The surface this binder covers on YtmI, a putative N-acetyltransferase from Bacillales, is assembled from two helices, the neighbouring strands and several loops. It mixes aromatic and aliphatic side chains with polar groups and exposed backbone.

Target sequence: MGKLAFYQATEDNVSEIKELTLKAYASIRDLGIHFAAATADDALVKKNINENICFYMKDEDATVATASIRMPWSPHHGPYEIPHIWWVAVDPQYKRKGYASKILDFVEQDYLAHQLHCPSVSLGTAKEHPWLADMYIKRGYQPVGEADLGKGHQTVYLEKLLLGTEYKKR

The starting design, a minibinder of 75 residues: SMADQIARFLSLGEGKKRSKKGKKYMIDVIINGGYDLEDLKAMEKVAEPFVKQGDKFAEELLKIIRKLIKEKEKQ

Folding the sequences together gives this model.
């Protein structure tokens, strides 16, 4: 049923999103990843909420996942001048419940495709964690590039088509 | 909604925070998105105050949106 609910974050949600983000990224820090999101503070979360589109998902009363989108018209757009998903985090307490897939489905289909009519979306994932890229490929993403974003962080970029002739057939 | 995104973008004001390619992307999505009349009218309502303030991009958007509205109303 409709136990899952999706909300766009506002400044009232800064602490909630920060705590979820830090909890989700705690285990990743052991793997040497140093994303800005992995060291989030109030200012960084607030900046993301204000400049980008930040969604969070609730299962009943629990905030279990978040995902954000940097739009091509945002002050700091993504690398390919199309919508760019970033800041994806799931509460580790709720492993194997498919929450990552559910919030990504909402962002990709319900929001970007259906509400904004965007023809495609991009995202990046750590090169040293190839299972993340494999997961996105299984979701219909294709690798489109790589970048070195700083010390300890190499990124594989992927793109998924959402609209157009291929989307209409699906 | 796309109307909400237009409002956020126009609220940045004319200046360095509006990229040329971001504006082009927004126009392309509006033209090609197949929005229904309700959505187009919401976009029109959002853009009108910025046109009154002299915002040149809002003027461009409003012209496009109104053309699309007329096309939907003829069908």
């Amino acid at each position: 049923m409709g136990k899952l609910a999706f909300y766009q974050a506002t400044e009232d949600n800064v602490s909630e999103i920060k705590e979820l983000t830090l909890k989700a990224y705690a285990s990743i820090r052991d793997l040497g990843i140093h994303f800005a999101a992995a060291t989030a503070d109030d200012a960084l979360v607030k900046k993301n909420i204000n400049e980008n589109i930040c969604f969070y998902m609730k299962d009943e009363d629990a905030t279990v996942a978040t995902a954000s989108i940097r739009m091509p018209w945002s002050p700091h757009h993504g690398p390919y001048e199309i919508p760019h998903i970033w800041w994806v985090a799931v509460d580790p307490q709720y492993k194997r419940k498919g929450y990552a897939s559910k919030i990504l489905d909402f962002v990709e289909q319900d929001y970007l495709a259906h509400q904004l009519h965007c023809p495609s979306v991009s995202l990046g994932t750590a090169k040293e964690h190839p299972w993340l890229a494999d997961m996105y490929i299984k979701r219909g993403y294709q690798p489109v590039g790589e970048a070195d974003l700083g010390k300890g962080h190499q990124t594989v970029y992927l793109e998924k088509l959402l609209l157009g002739t291929e989307y209409k057939k699906r | 909604s796309m109307a909400d995104q237009i409002a956020r973008f126009l609220s940045l004001g004319e200046g360095k925070k509006r990229s040329k390619k971001g504006k082009k992307y927004m126009i392309d999505v509006i033209i090609n998105g197949g929005y229904d009349l309700e959505d187009l009218k919401a976009m029109e309502k959002v853009a009108e105050p910025f046109v009154k303030q002299g915002d040149k991009f809002a003027e461009e958007l409003l012209k496009i949106i109104r053309k699309l509205i007329k096309e939907k109303e003829k069908q």

Every structure and outcome here is a prediction of how the two proteins meet, and none has been measured in a laboratory. Each trial is compared with the reference, the best design up to that point, which is initially the starting design.

## Trial 1: Y25R and G33K

Relative to the reference, Y25R with G33K makes the design a much poorer predicted binder. In the reference, Y25 on binder helix 2 rests against target P72, W73, I82 and P83, while the backbone of loop residue G33 hydrogen-bonds to target H117. The variant cannot be placed reliably. Putting a charge into a nonpolar patch is a plausible cause, although G33K may contribute.

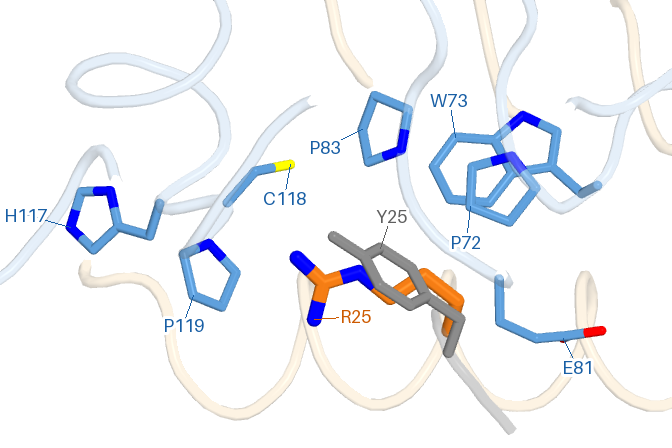
Y25R, with the old side chain in gray, the new one in orange and target residues, including P72, W73 and P83, in blue. In every panel, a dashed line is a polar contact in that particular model; the discussion ignores those that don't recur across predictions.

## Trial 2: S1T and Y35L

S1T and Y35L together are expected to lower affinity. Position 1, at the binder's tip, only grazes the target with either residue. Loop residue Y35 lies against target H117 and hydrogen-bonds to the backbone of L116, whereas leucine holds no lasting contact. Binder M2 and Q5 also leave L116. New contacts from helix 2 apparently fail to compensate.

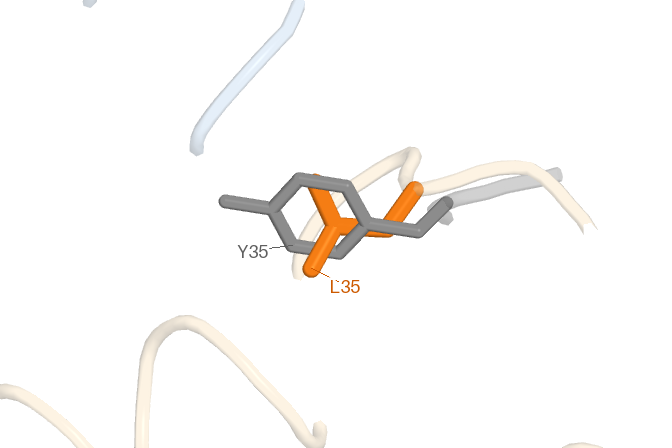
Y35L, with the old binder laid onto the new pose and no target residue near enough to draw.

## Trial 3: M26F

Following M26F, the target is predicted to be bound far worse than by the reference. M26, on binder helix 2, leans on target W73; with phenylalanine, no dependable pose emerges. A flexible methionine can probably mould itself to the tryptophan where a rigid ring cannot.

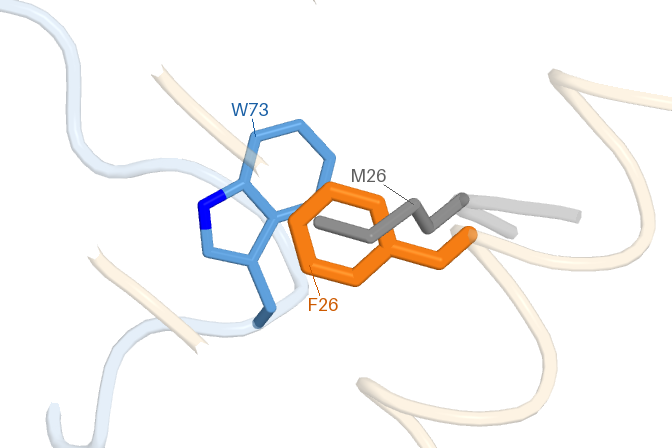
M26F beside target W73.

## Trial 4: R8F

R8F gives a binder computed to be about equivalent to the reference, and is not kept. From binder helix 1, arginine hydrogen-bonds to the backbone of target N50 and N52. Phenylalanine instead settles against target E51 and W73, so nonpolar contact seems to repay the lost bonds.

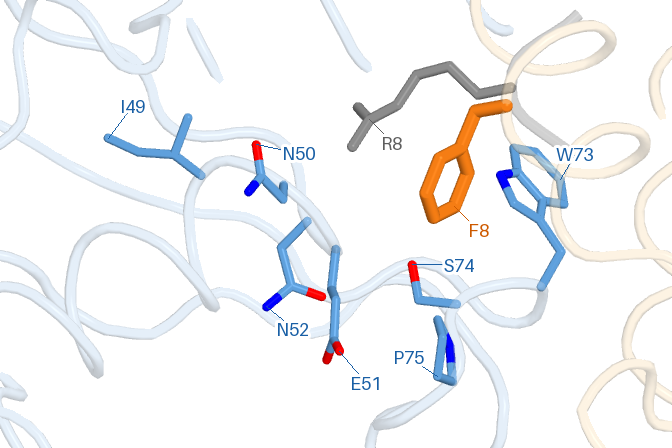
R8F among target residues including N50, E51, N52 and W73.

## Trial 5: M26W and Y35R

M26W with Y35R is expected to lower affinity sharply. The changes replace the methionine beside target W73 and the tyrosine beside target L116 and H117, and the resulting complex is too uncertain to interpret. A second ring at position 26 echoes trial 3, but the arginine may be harmful too.

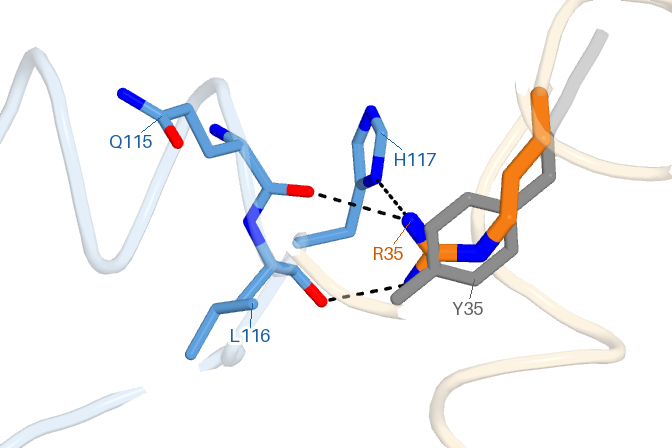
Y35R near target Q115, L116 and H117.

## Trial 6: Y35F

After Y35F, the target should be bound better, according to the prediction, and this design becomes the reference. Removing the hydroxyl gives up the hydrogen bond to the backbone of target L116, but the ring now lies against both L116 and H117. Along with the leucine variant, this suggests that the ring's broad nonpolar face is what matters here.

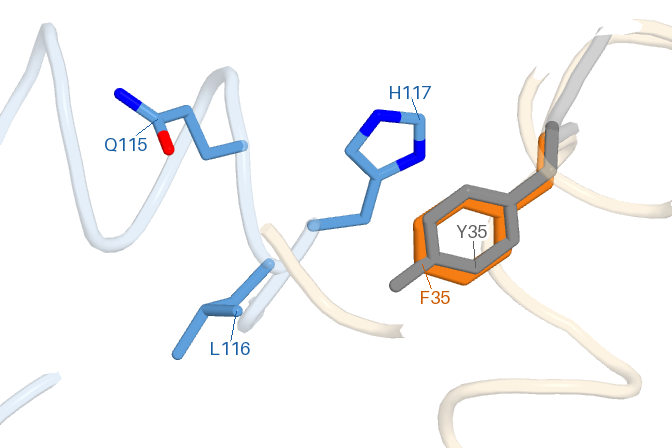
Y35F alongside target Q115, L116 and H117.

## Trial 7: Q5M

Q5M makes the design a much poorer binder in the model. Q5, on binder helix 1, touches target I53, W73 and L116 and hydrogen-bonds to Y111. Methionine retains only I53 and W73, and binder F35 also loses L116. The site may prefer a side chain with a polar tip, even among such nonpolar neighbours.

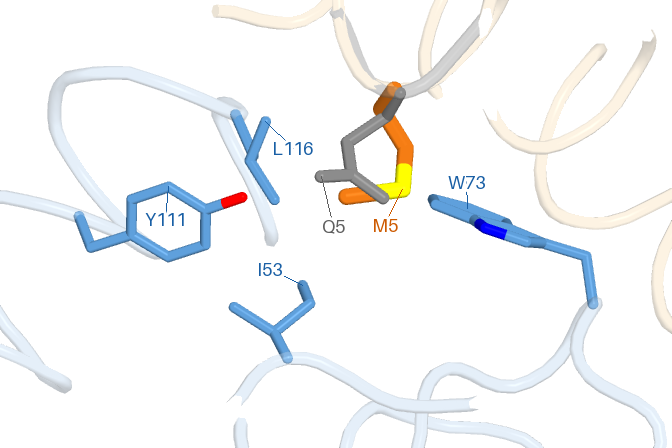
Q5M with target I53, W73, Y111 and L116.

## Trial 8: K21R and G33E

K21R and G33E are expected to weaken binding. K21, on binder helix 2, forms a salt bridge with target E81. Arginine still touches E81 but trades the bridge for hydrogen bonds to target H77 and the P72 backbone. E33 keeps the backbone bond to target H117 and adds contact with it. The lost charge pair may be responsible, though neither change is tested alone.

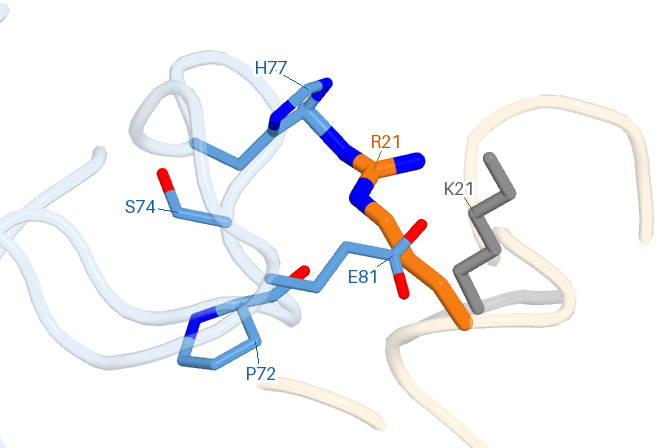
K21R near target P72, H77 and E81.

## Trial 9: V29W and G33E

With V29W and G33E, the target is predicted to be bound far less well. V29, on binder helix 2, only skims target L116 and H117. Tryptophan reaches target W73, P83, C118 and P119 and bonds to the L116 backbone, while E33 also meets P119. However, binder K21 loses its salt bridge and Y25 leaves W73. The added bulk seems to displace more useful contacts.

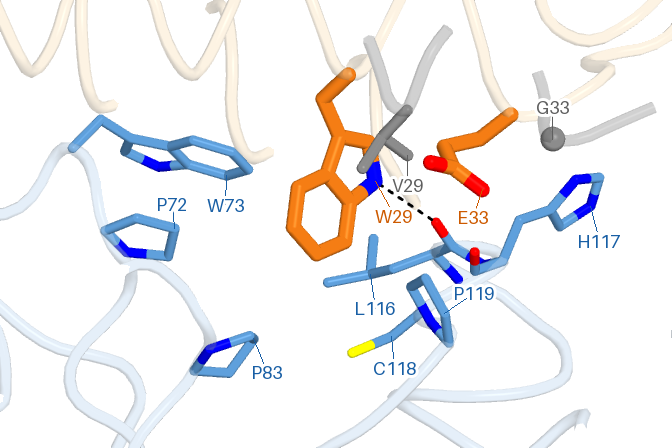
V29W and G33E with target residues including W73, P83, L116, H117 and P119.

## Trial 10: M2F, R8K and K23Q

M2F, R8K and K23Q together yield a better predicted binder, and all three pass into the reference. On helix 1, F2 covers target W73 and L116 as methionine did. K8 keeps arginine's bonds to the backbone of target I49 and N52, and rests against N50 instead of bonding to it. Position 23, on helix 2, makes no persistent contact either way.

The binder also repositions, bringing its L12, Y25 and V29 against target P75, C118 and L116, respectively. Binder Q5 loses W73 and its bond to Y111, so that bond is evidently dispensable. The broader nonpolar fit may explain the gain, but no single change can be credited.

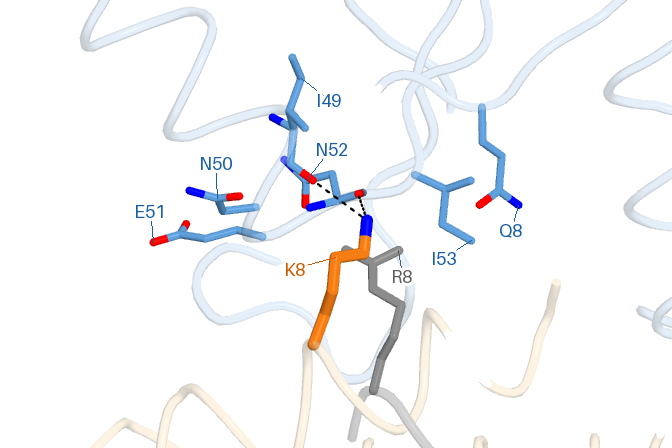
R8K near target I49, N50 and N52.

## Trial 11: F9V, N32D and G33Y

F9V, N32D and G33Y are expected to reduce affinity greatly. On binder helix 1, valine still reaches target W73, with less surface to offer than phenylalanine. On helix 2, D32 loses asparagine's backbone bond to target H117 and just brushes R170, while Y33 now lies against H117. The binder moves, undoing the Y25 and V29 contacts gained in trial 10. Any of the changes could be responsible.

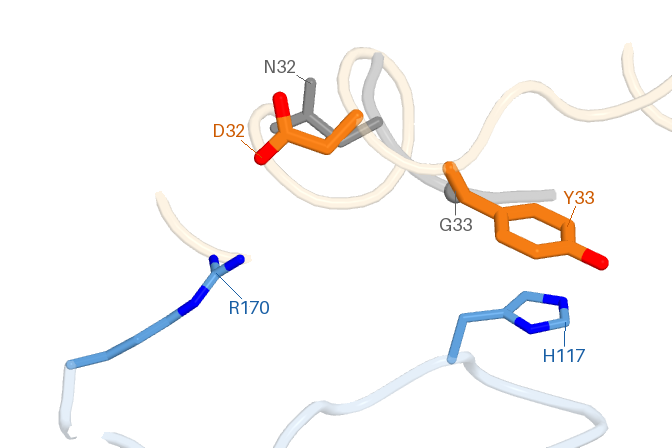
G33Y and N32D with target H117 and R170, the old binder laid onto the new pose.

## Trial 12: F2Y, Q5Y and G22A

Following F2Y, Q5Y and G22A, predicted binding is far worse. In the reference, F2 covers target W73 and L116, Q5 touches target I53 and bonds to target Q8, and G22 on helix 2 sits at the fringe of target P72 and W73. No credible pose is found for the variant, so crowding of helix 1 by the tyrosines is only a conjecture.

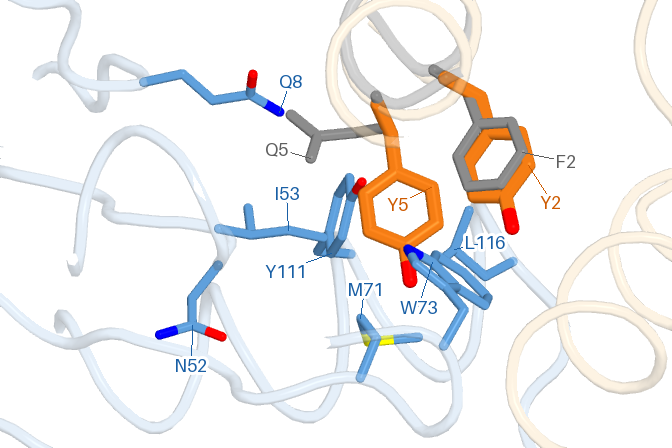
Q5Y and F2Y, laid onto the earlier design's pose, near target Q8, I53, W73 and L116.

## Trial 13: G22A

G22A alone leaves the design an essentially equivalent binder in the prediction, and the reference stays. The added methyl group reaches target W73, as binder Q5 now does too, without a clear benefit. Since alanine is tolerated, the loss in trial 12 probably involves one or both tyrosines.

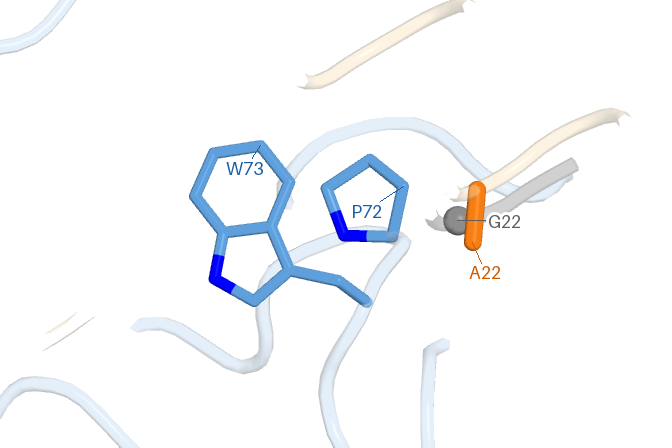
G22A next to target P72 and W73.

## Trial 14: L12F, G33T and G34N

L12F, G33T and G34N are expected to cost a great deal of affinity. On binder helix 1, F12 retains leucine's contact with target P75 and adds E51. In the loop, T33 meets target H117, but N34 loses the backbone hydrogen bonds that glycine made with target Q115. The binder sits differently, with Y25 off target C118 and V29 off L116. Which change drives this is unresolved.

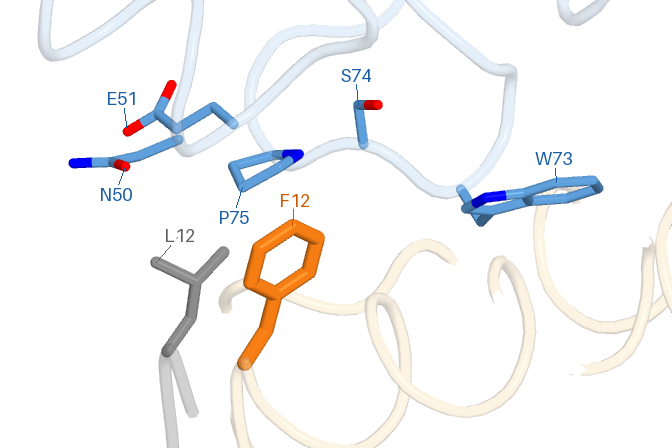
L12F near target E51, W73 and P75.

## Trial 15: N32D

After N32D alone, the target is predicted to be bound worse. The backbone bond to target H117 disappears and the binder slides, taking L12 off target P75 and Y25 off C118. Asparagine and aspartate are similar in shape, so the new charge or the lost amide is the likely cause. This may account for part of the loss in trial 11.

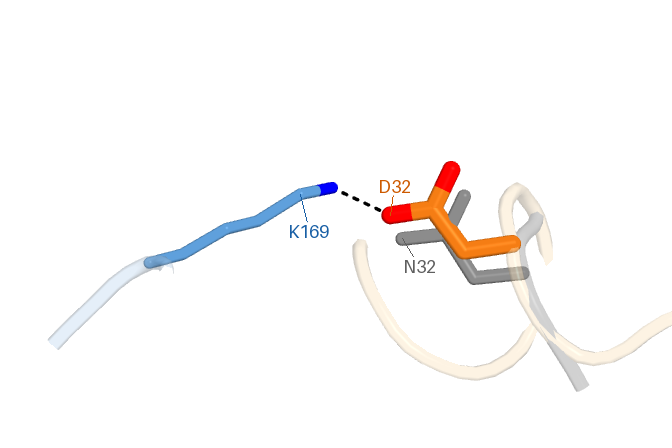
N32D and target K169, with the old binder laid onto the new pose.

## Trial 16: G34N and P49A

G34N with P49A makes a better predicted binder, which becomes the reference. N34 preserves glycine's backbone bonds to target Q115, rests against that residue and adds a hydrogen bond to target H114. Position 49, on binder helix 3, stays clear of the target, although alanine could steady the helix. The two effects are not separated, and the contrast with trial 14 suggests that N34's contacts depend on the accompanying changes.

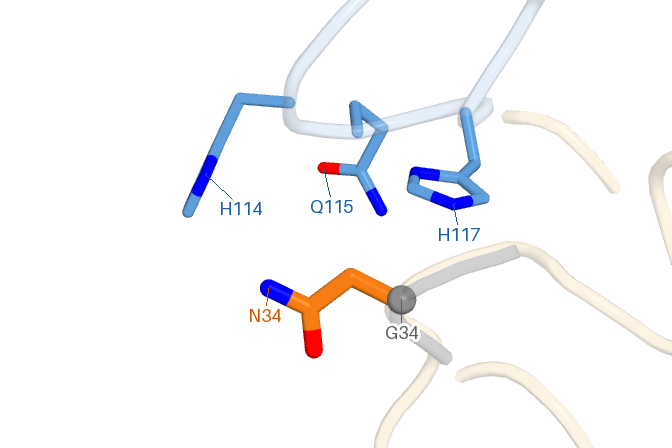
G34N with target H114, Q115 and H117.

## Trial 17: V29L

V29L is expected to lower affinity steeply. Binder V29 now sits against target W73 and L116. Leucine keeps W73 but exchanges L116 for C118, and binder N34 loses its bond to target H114. As with tryptophan, a larger side chain here appears to disturb neighbouring contacts.

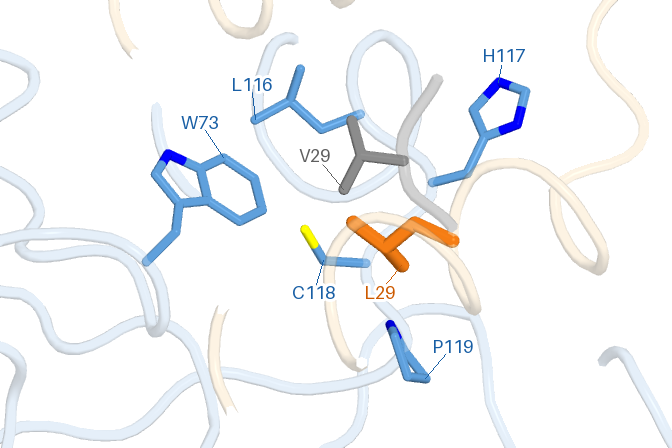
V29L among target W73, L116 and C118.

## Trial 18: S1T and F35L

Following S1T and F35L, the target is bound far worse in the model. Either residue at binder position 1 scarcely reaches target Q8. F35 lies against target Q115 and L116, which leucine only grazes, and several hydrogen bonds from binder Q5, K8 and N34 are lost or rearranged. As in trial 2, removing the ring is the likelier cause, though S1T accompanies it both times.

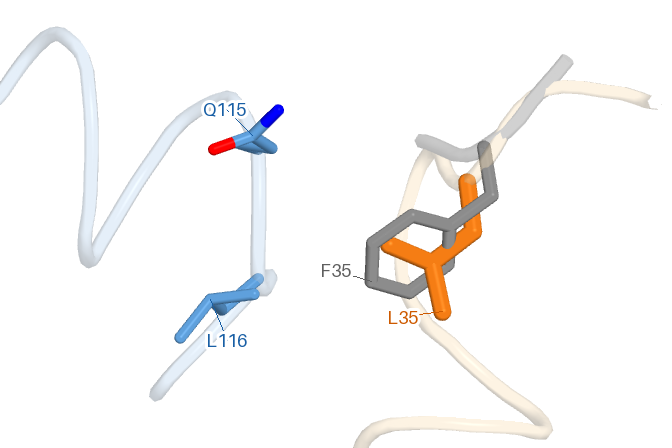
F35L beside target Q115 and L116.

## The resulting design

The best design overall comes from trial 16 and carries M2F, R8K, K23Q, G34N, Y35F and P49A. It is predicted to bind far better than the starting design, and its interface is modelled with confidence.

Its sequence: SFADQIAKFLSLGEGKKRSKKGQKYMIDVIINGNFDLEDLKAMEKVAEAFVKQGDKFAEELLKIIRKLIKEKEKQ

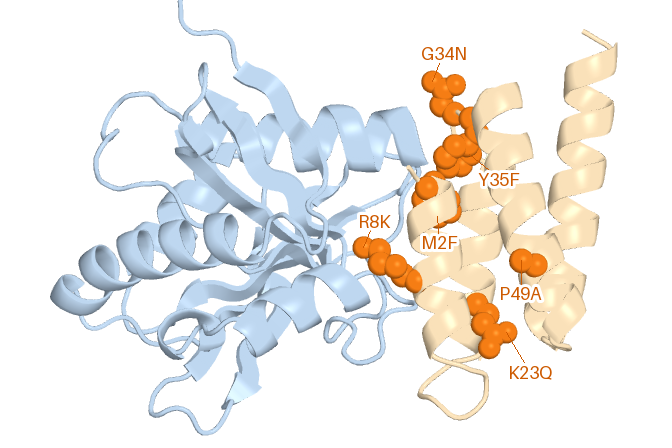
The whole final complex, with the target in pale blue, the binder in pale orange and side chains that differ from the start as orange spheres.

## What this target asks of a binder

The predictions favor a closely fitted nonpolar cluster around target W73 and L116. Binder F2, F9, Y25, M26 and V29 surround the tryptophan, and F2, V29 and F35 cover the leucine. Position 35 does best with phenylalanine, position 26 with flexible methionine and position 29 with compact valine. Y25 and L12 extend the cluster to the target's prolines.

Around this core, the predictions favor glutamine at binder position 5, a lysine at 21 paired with target E81, and a neutral asparagine at 32. Lysine at 8 bonds to the target's backbone, though phenylalanine performs about as well as the original arginine there. N34 fastens the binder's loop to target H114 and Q115.

The changes to avoid are rings at position 26, larger residues at 29, methionine at 5, aspartate at 32 and, probably, loss of the ring at 25 or 35. Every variant that replaces G33 also fares worse, although always alongside other changes. On this surface, added contacts often bring no predicted gain when they unsettle those already in place.